# A Minibinder for a Sheet and Loop of an FABP Family Protein

A methionine stood out at this site, its greasy, flexible side chain set in a loop beside an aspartate, a glycine and a serine. Nearby strands offered a valine, a glutamate and several threonines. This surface belonged to the target, an FABP family protein from an Acidimicrobiia bacterium, and its partner was a 94-residue minibinder. All structures were computed, and each effect rested on a model's score for the interface rather than on measurement.

Target sequence: MELHPALESVAFLAGKWEGVGHGQYPTIESFSYQEKIGYRAPPGKPFFTYRQHTEAMDGSPLHAEVGYVRMTPAGPELVIAQPTGLAEIHAGTLYGSSLEFHSTQVAATPTAKAVSEVARTITVEGDTLTYTLDMAYRDVPLTLHLEATLTRITSGR

Starting binder: QSNNDPKIKVEFEKKDGKIIVKVKFEGKEYELILKEKKGRQFAETEDKENGIFIVLLVRKDKNEVAVFVVVKKGKKLYKKILPLEELEKVAKQQ

Computed backbone of the complex, before any changes:
């Protein structure tokens, strides 16, 4: 099964990852979480599917999201859907094994909390993936919300 | 296997009805108290001075105890997987 040529520069994302992270924001108490992330390239397609979920340390569900990392002639793009009623569209830049995404649009269903801006950075070094997520919400400007460190896990999952 | 990083040493001890997890990492020692909530066992501690975050998760479905040591500077994660039996032997002590 061959990886689509457009994905060769981001092949480092492929696989399953697990680890831990911290959440913070000016309006909440800080918290820790455990996380699993998966990036999978369907055969012959120029995109990864992206899936993630987080739990509190006691196993209570916190968040999940799904999406796509697309490689296009104009650069990397990220599309995310959240069960909270948010959709994120990002344009990105690739520097070595780091992807920097900034939202071009964040859409909300009528009942969702209207996040106005998101920036996400994903870096892979060997078998370690780190990410940050910055968020703008209401009168809080783009501010660090999440950061995590994950390690690659074996495919048998 | 990268699931047994030699920089991480883990011991379990039962003291006053609690299980203490002793973690040694790069010459530093940490004590964590194993907690249980909603049927899940875990422990965590943070060394803010050195930028080290340690998490232990009991994975009964895999018969494992997973230990993660995150070093914020250098953004590195170290992992050690132990057989659940090592924890269970200590938990059965009086």
């Amino acid at each position: 099964m061959e990886l689509h040529p457009a994905l060769e520069s981001v092949a480092f994302l492929a696989g399953k990852w697990e680890g831990v992270g911290h959440g913070q924001y000016p309006t909440i108490e800080s918290f820790s979480y455990q996380e699993k992330i998966g990036y999978r390239a369907p055969p012959g397609k120029p995109f990864f599917t992206y899936r993630q979920h987080t739990e509190a340390m006691d196993g209570s569900p916190l968040h999940a999201e799904v999406g796509y990392v697309r490689m296009t002639p104009a650069g990397p793009e990220l599309v995310i859907a959240q069960p909270t009623g948010l959709a994120e569209i990002h344009a990105g830049t690739l520097y070595g094994s780091s992807l920097e995404f900034h939202s071009t649009q964040v859409a909300a269903t009528p009942t969702a909390k209207a996040v106005s801006e998101v920036a996400r950075t994903i870096t892979v070094e060997g078998d370690t993936l780190t990410y940050t997520l910055d968020m703008a919400y209401r009168d809080v400007p783009l501010t660090l919300h999440l950061e995590a460190t994950l390690t690659r896990i074996t495919s048998g999952r | 296997q990268s699931n047994n990083d030699p920089k991480i040493k883990v011991e379990f001890e039962k003291k006053d009805g609690k299980i203490i997890v002793k973690v040694k990492f790069e010459g530093k020692e940490y004590e964590l108290i194993l907690k249980e909530k909603k049927g899940r066992q875990f422990a965590e501690t943070e060394d803010k001075e050195n930028g080290i975050f340690i998490v232990l998760l009991v994975r009964k479905d895999k018969n494992e105890v997973a230990v993660f040591v995150v070093v914020k500077k250098g953004k590195k994660l170290y992992k050690k997987i132990l057989p659940l039996e090592e924890l269970e032997k200590v938990a059965k002590q009086q």

In the starting model, binder residues F42 and V55 lay against the target's M57, while K37, K38 and R40 met the target's E55, D58 and S60. Further along the binder's sheet, R59 and K79 paired with the target's E18, and V70, K75 and L77 covered target threonines. Each mutant was built on, and compared with, the best design so far, called the working design.

## 1. E44R

With E44R, in the binder's fifth strand, predicted binding was weaker. The glutamate had formed a hydrogen bond with the target's S32, and arginine did too, since a serine hydroxyl can both donate and accept. Elsewhere, binder F53 lost touch with target H22 and binder F68 reached target V20. Arginine's length or reversed charge may have been the problem, but the contacts did not settle it. The starting binder remained the working design.

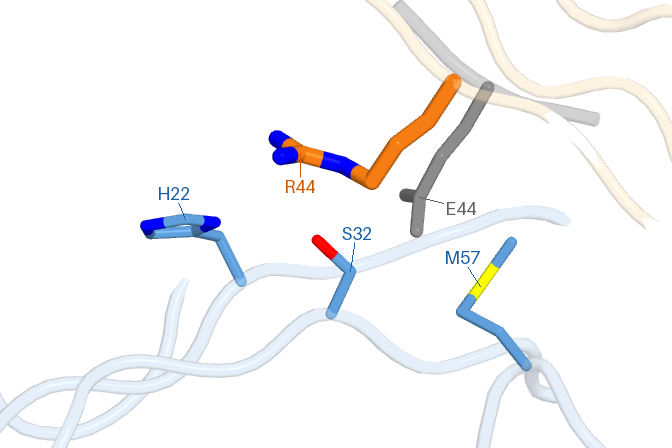
E44R near target H22, S32 and M57, with the old side chain gray, the new one orange and target residues blue. These views use one predicted model apiece and draw its polar contacts as dashes; some don't hold up in repeat predictions, and the text doesn't count them.

## 2. Q1G

Replacing the binder's first residue, Q1G, made predicted binding stronger. Glutamine had found no lasting partner, whereas glycine formed a backbone-to-backbone hydrogen bond with the target's R152. Having no side chain may have let the end of the chain come closer. The gain came even though binder R40 lost its salt bridge to target E55. Q1G entered the working design.

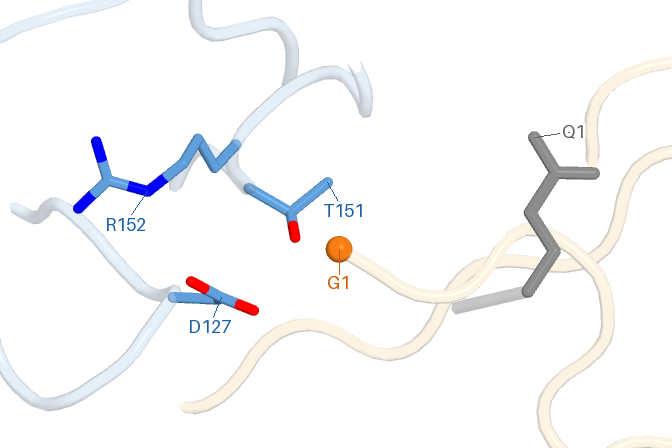
Q1G near target D127, T151 and R152, with the old binder overlaid on the new pose.

## 3. K38N + F42V

Computed binding went down sharply with K38N + F42V. The loop lysine had hydrogen-bonded to the target's S60, while the shorter asparagine rested against D58 instead. In the fifth strand, phenylalanine had spanned target M57 and D58, but valine reached only M57. New contacts, from binder L57 to target M57 and binder F68 to target V20, did not compensate. Both replacements probably loosened the hold on the target's loop, though their shares could not be separated. Neither was kept.

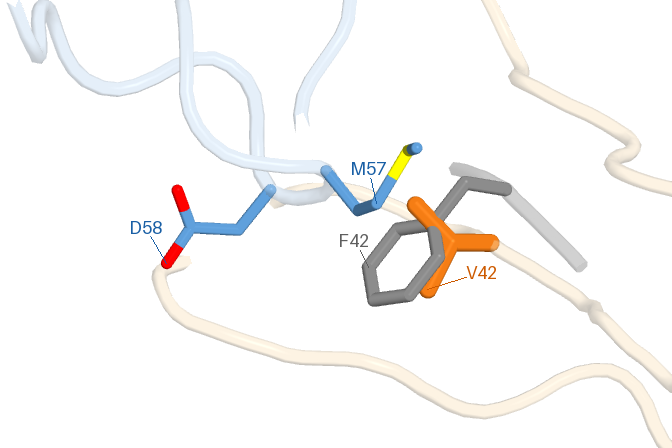
F42V beside target M57 and D58.

## 4. L57Q + G74N

The mutant L57Q + G74N was inferior by the score. The binder's leucine, in the sixth strand, had leaned on the target's Q34, and glutamine preserved that contact while adding a hydrogen bond. In a binder loop, G74 had grazed target E125, whereas asparagine held no regular contact. A polar group must give up water to bond at an interface, so the extra bond may have earned little, and losing glycine may also have strained the loop. The working design stood.

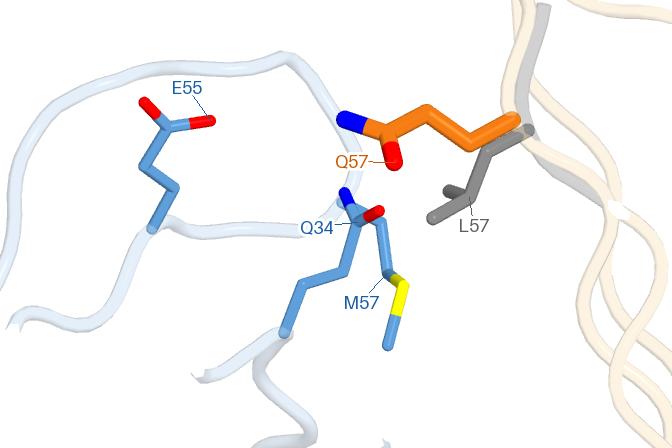
L57Q near target Q34, E55 and M57.

## 5. L57H + L77R

Predicted binding was much weaker for L57H + L77R, and the model could no longer place the binder reliably. Besides the leucine facing target Q34, this mutant removed the binder's L77, which lay across target T149, L150 and T151 from the eighth strand. Threonines carry methyl groups that suit a nonpolar neighbor, and a charged arginine plausibly fitted them poorly. The polar histidine ring could also have contributed. Both leucines were retained.

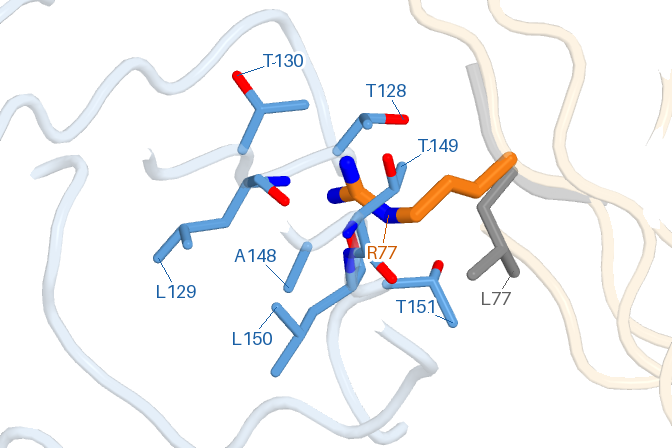
L77R overlaid on the earlier design's pose, near target residues including T130, T149, L150 and T151.

## 6. E44R + V55A

Combining E44R + V55A sent computed binding far down and left the pose uncertain. Binder V55, in the sixth strand, had touched both V20 and M57 of the target, and alanine was probably too small to bridge them. E44R alone had cost less, which suggested an added penalty from trimming the valine, although that earlier mutant lacked Q1G. The pair was discarded.

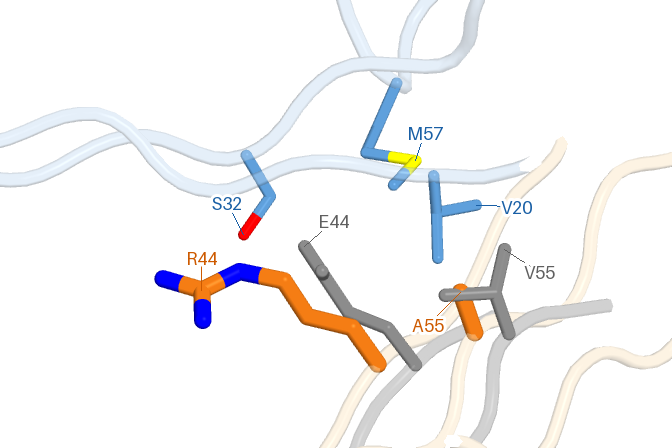
E44R + V55A near target V20, S32 and M57.

## 7. R59N + K76Y

By the score, R59N + K76Y was greatly inferior, and no dependable complex emerged. The binder's R59, in the sixth strand, had formed a salt bridge with the target's E18, which a short, neutral asparagine could not reproduce. Binder K76 had only brushed target T128 and T149, but a bulky tyrosine might have crowded that edge. Either could have mattered, and neither was carried forward.

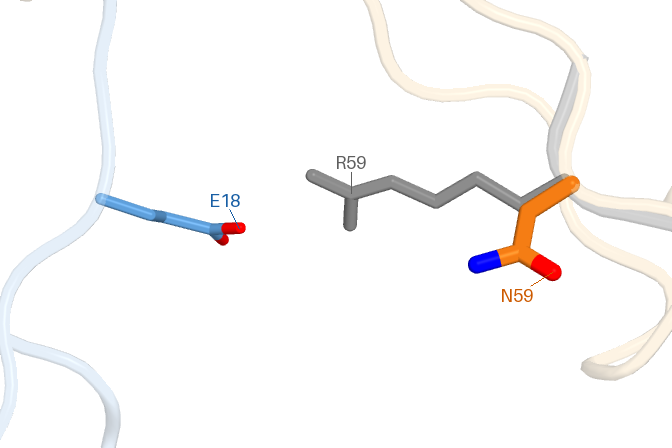
R59N overlaid on the earlier design's pose, beside target E18.

## 8. L57M

On its own, L57M gave weaker predicted binding. The binder's new methionine kept the contact with target Q34 and also reached the target's own M57, while binder R40 regained its salt bridge with target E55. These additions did not account for a decline. Leucine's compact, branched shape may simply have suited the space better than a more flexible chain did. Leucine stayed.

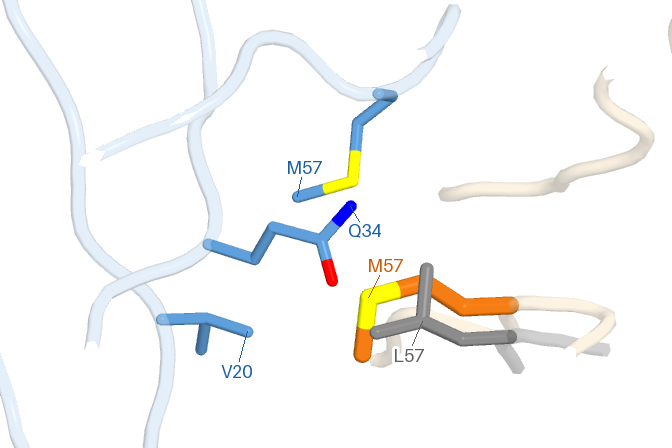
Binder replacement L57M near target V20, Q34 and M57.

## 9. R40E + K79E

The double charge reversal R40E + K79E lowered computed binding steeply, leaving no trustworthy pose. Binder R40, in the fifth strand, had lain along the target's D58 and G59. Binder K79, in the eighth, had paired with target E18 and touched T151. Each replacement thus put a negative charge near an acidic target residue, making repulsion a likely cause at one or both places. The working design kept its basic residues.

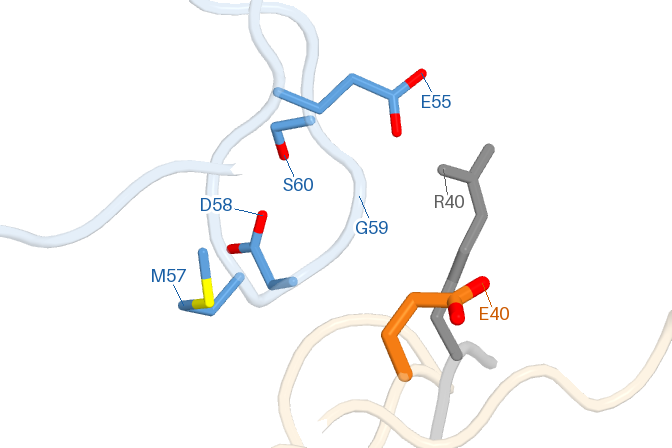
R40E near target E55, M57, D58, G59 and S60.

## 10. R40Y + E44R

For R40Y + E44R, predicted binding was far weaker and the binder's position was again unresolved. Tyrosine removed the positive charge beside the target's D58 and substituted a rigid ring. Arginine replaced the glutamate bonded to target S32, a change already unfavorable alone. The deeper loss hinted that tyrosine also fitted badly, without establishing it. Both replacements were dropped.

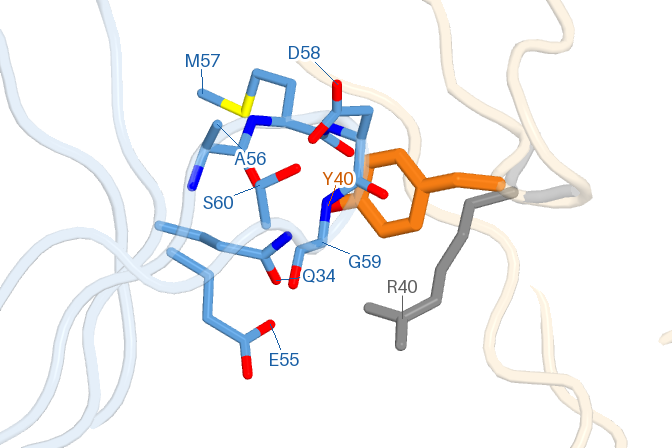
R40Y overlaid on the earlier design's pose, near target residues including E55, M57, D58 and G59.

## 11. E46I + F53H

E46I + F53H proved superior by the score. In the binder's fifth strand, E46 had lacked a consistent partner, and isoleucine just reached the target's S32. In the sixth, F53 had pressed against target V20, S32 and M57, whereas histidine only skimmed V20 and S32. Meanwhile, binder E44 gained contact with target M57, and G1 made a backbone hydrogen bond to target D127.

The smaller ring may have allowed the binder to settle differently, or isoleucine, which favors strands, may have steadied the sheet. Neither was tested alone, and both joined the working design.

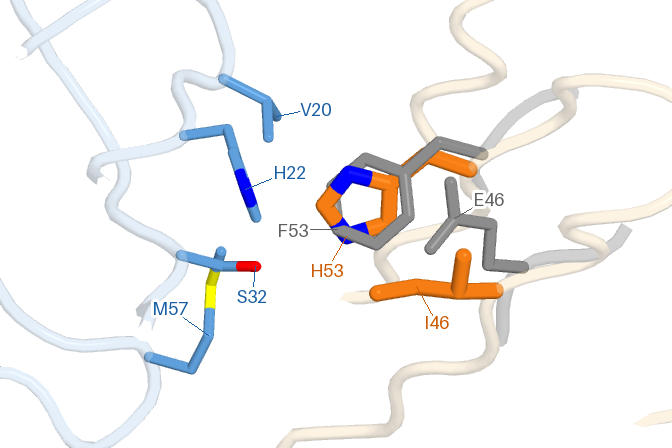
E46I + F53H near target V20, H22, S32 and M57.

## 12. L57D + K62N

Computed binding fell a long way with L57D + K62N, and the model found no convincing arrangement. Binder K62, in a loop, had sat near the target's K36, so asparagine might have been expected to ease repulsion. Aspartate, however, put a short, charged group where leucine had met target Q34. Given the earlier losses at that position, it was the likelier cause. The working design was unchanged.

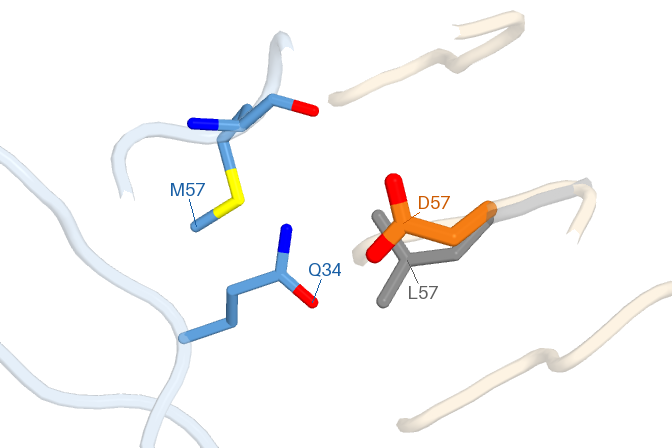
L57D overlaid on the earlier design's pose, near target Q34 and M57.

## 13. E44I + L57M

The mutant E44I + L57M had much weaker predicted binding and no well-defined pose. Binder E44 had by now been both bonding to target S32 and touching target M57. Isoleucine could offer nonpolar surface but no side-chain hydrogen bond. Since L57M alone had caused a smaller decline in an earlier working design, losing the glutamate probably added to the damage. Neither replacement was adopted.

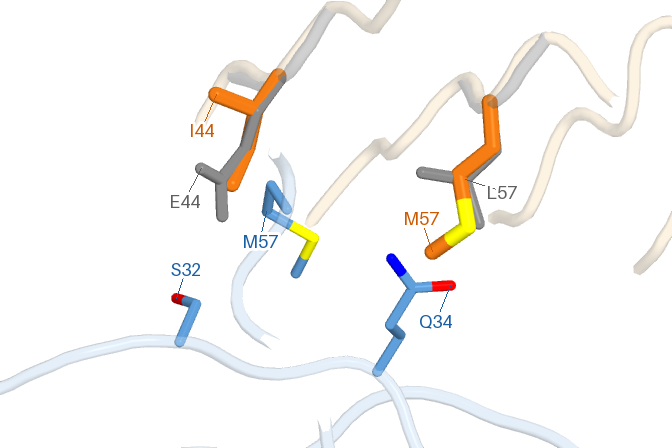
E44I + L57M overlaid on the earlier design's pose, near target S32, Q34 and M57.

## 14. E44D + H53R

With E44D + H53R, the binder was markedly inferior by the score. Aspartate, one carbon shorter than glutamate, scarcely reached the target's S32 and lost both the hydrogen bond and the contact with target M57. Arginine, in place of the lightly touching histidine, bonded to S32 and to the backbone of target G21. Binder K38 gained a salt bridge with target D58, but G1 lost its bond to target D127.

The new polar contacts did not rescue the design. Position 44 may have needed glutamate's reach as well as its charge, though the arginine could share the blame. The pair was set aside.

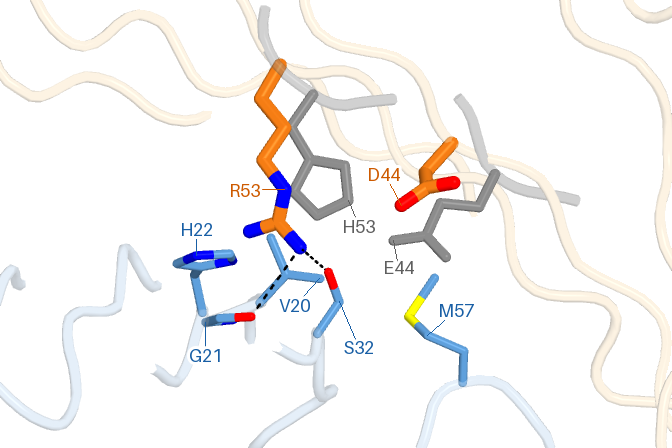
E44D + H53R near target V20, G21, H22, S32 and M57.

## 15. I33E + A66V

Computed binding went up with I33E + A66V. Neither position, in the binder's third and seventh strands respectively, had regular contact with the target before or after. The only addition was between binder F68 and target G19, so the contacts explained little. Valine suits a strand better than alanine and might have supported nearby F68, but the glutamate could equally have helped. Both passed into the working design.

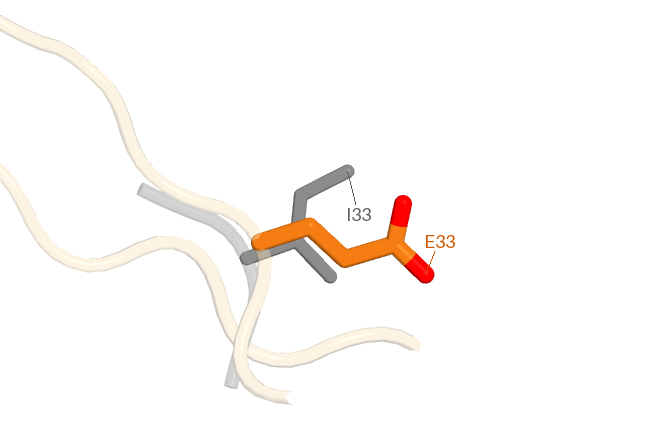
I33E, with no target residue close enough to be drawn.

## 16. Q94N

Q94N left predicted binding essentially unchanged. The binder's terminal residue stayed clear of the target as either glutamine or asparagine, so shortening the amide side chain had little to disturb. The working design kept glutamine.

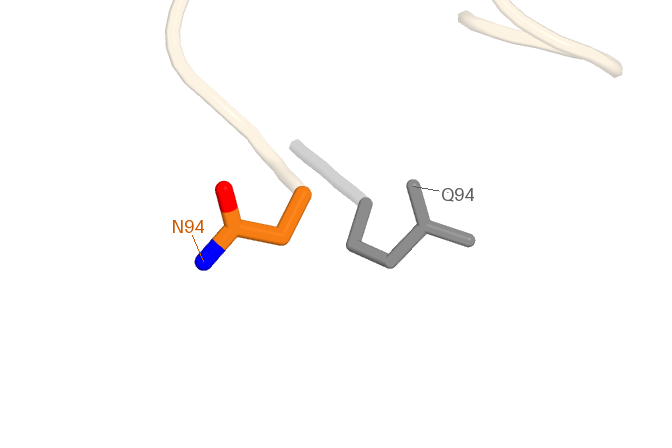
Q94N, with no target residue near enough to appear.

## 17. R59N + I81T

R59N + I81T weakened predicted binding. Asparagine removed an unfavorable approach to the target's K36, but it also gave up the salt bridge with target E18 and found no new partner. Position 81, in the binder's eighth strand, stayed off the interface with either residue. Binder E44 also lost contact with target M57, as did binder K79 with target T151. The salt bridge seemed worth more than the relief from repulsion, although an indirect effect of I81T remained possible. This mutant was not retained.

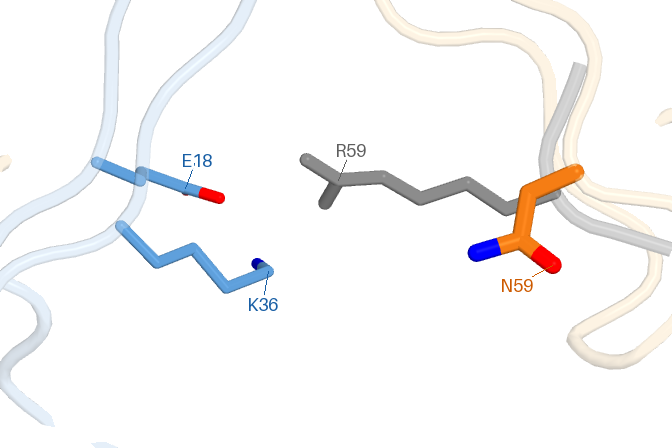
R59N near target E18 and K36.

## The resulting design

The best design was mutant 15, carrying Q1G + I33E + E46I + F53H + A66V. Its predicted binding was much stronger than that of the starting binder, and its interface was modelled with confidence.

Final binder: GSNNDPKIKVEFEKKDGKIIVKVKFEGKEYELELKEKKGRQFAETIDKENGIHIVLLVRKDKNEVVVFVVVKKGKKLYKKILPLEELEKVAKQQ

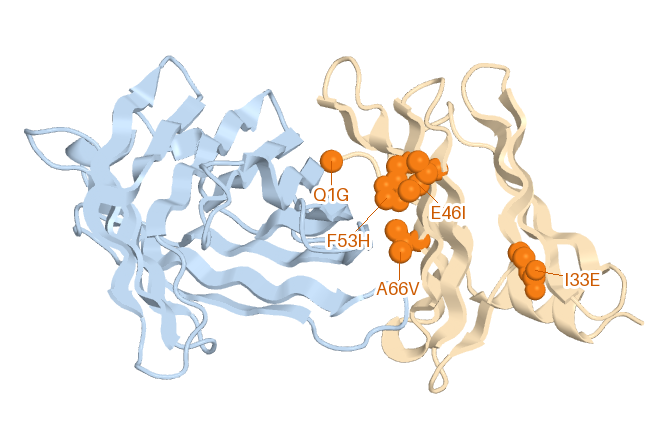
The whole final complex, with the target pale blue, the binder pale orange and side chains that differ from the start as orange spheres.

## What the target asked of a binder

The predictions favored nonpolar cover flanked by positive charges. Binder F42 and V55 covered the target's M57, with V55 also reaching V20, while L57 met target Q34 and L77 lay over target T149 to T151. Binder R59 and K79 paired with target E18, and K37, K38 and R40 attended the loop holding target D58 and S60. Binder F68, V70 and K75 completed the contact surface, but they, like K37, were never varied.

The clearest preferences, supported by single replacements, were for glycine at binder position 1, leucine at 57 and glutamate at 44, facing target S32. Other evidence came from pairs, including the gains from I46 with H53 and from E33 with V66. On that less certain footing, the predictions argued against shrinking F42 or V55, charging L77, or removing the basic residues near the target's acids. They also gave no reason to trade a well-fitting side chain merely for an extra hydrogen bond.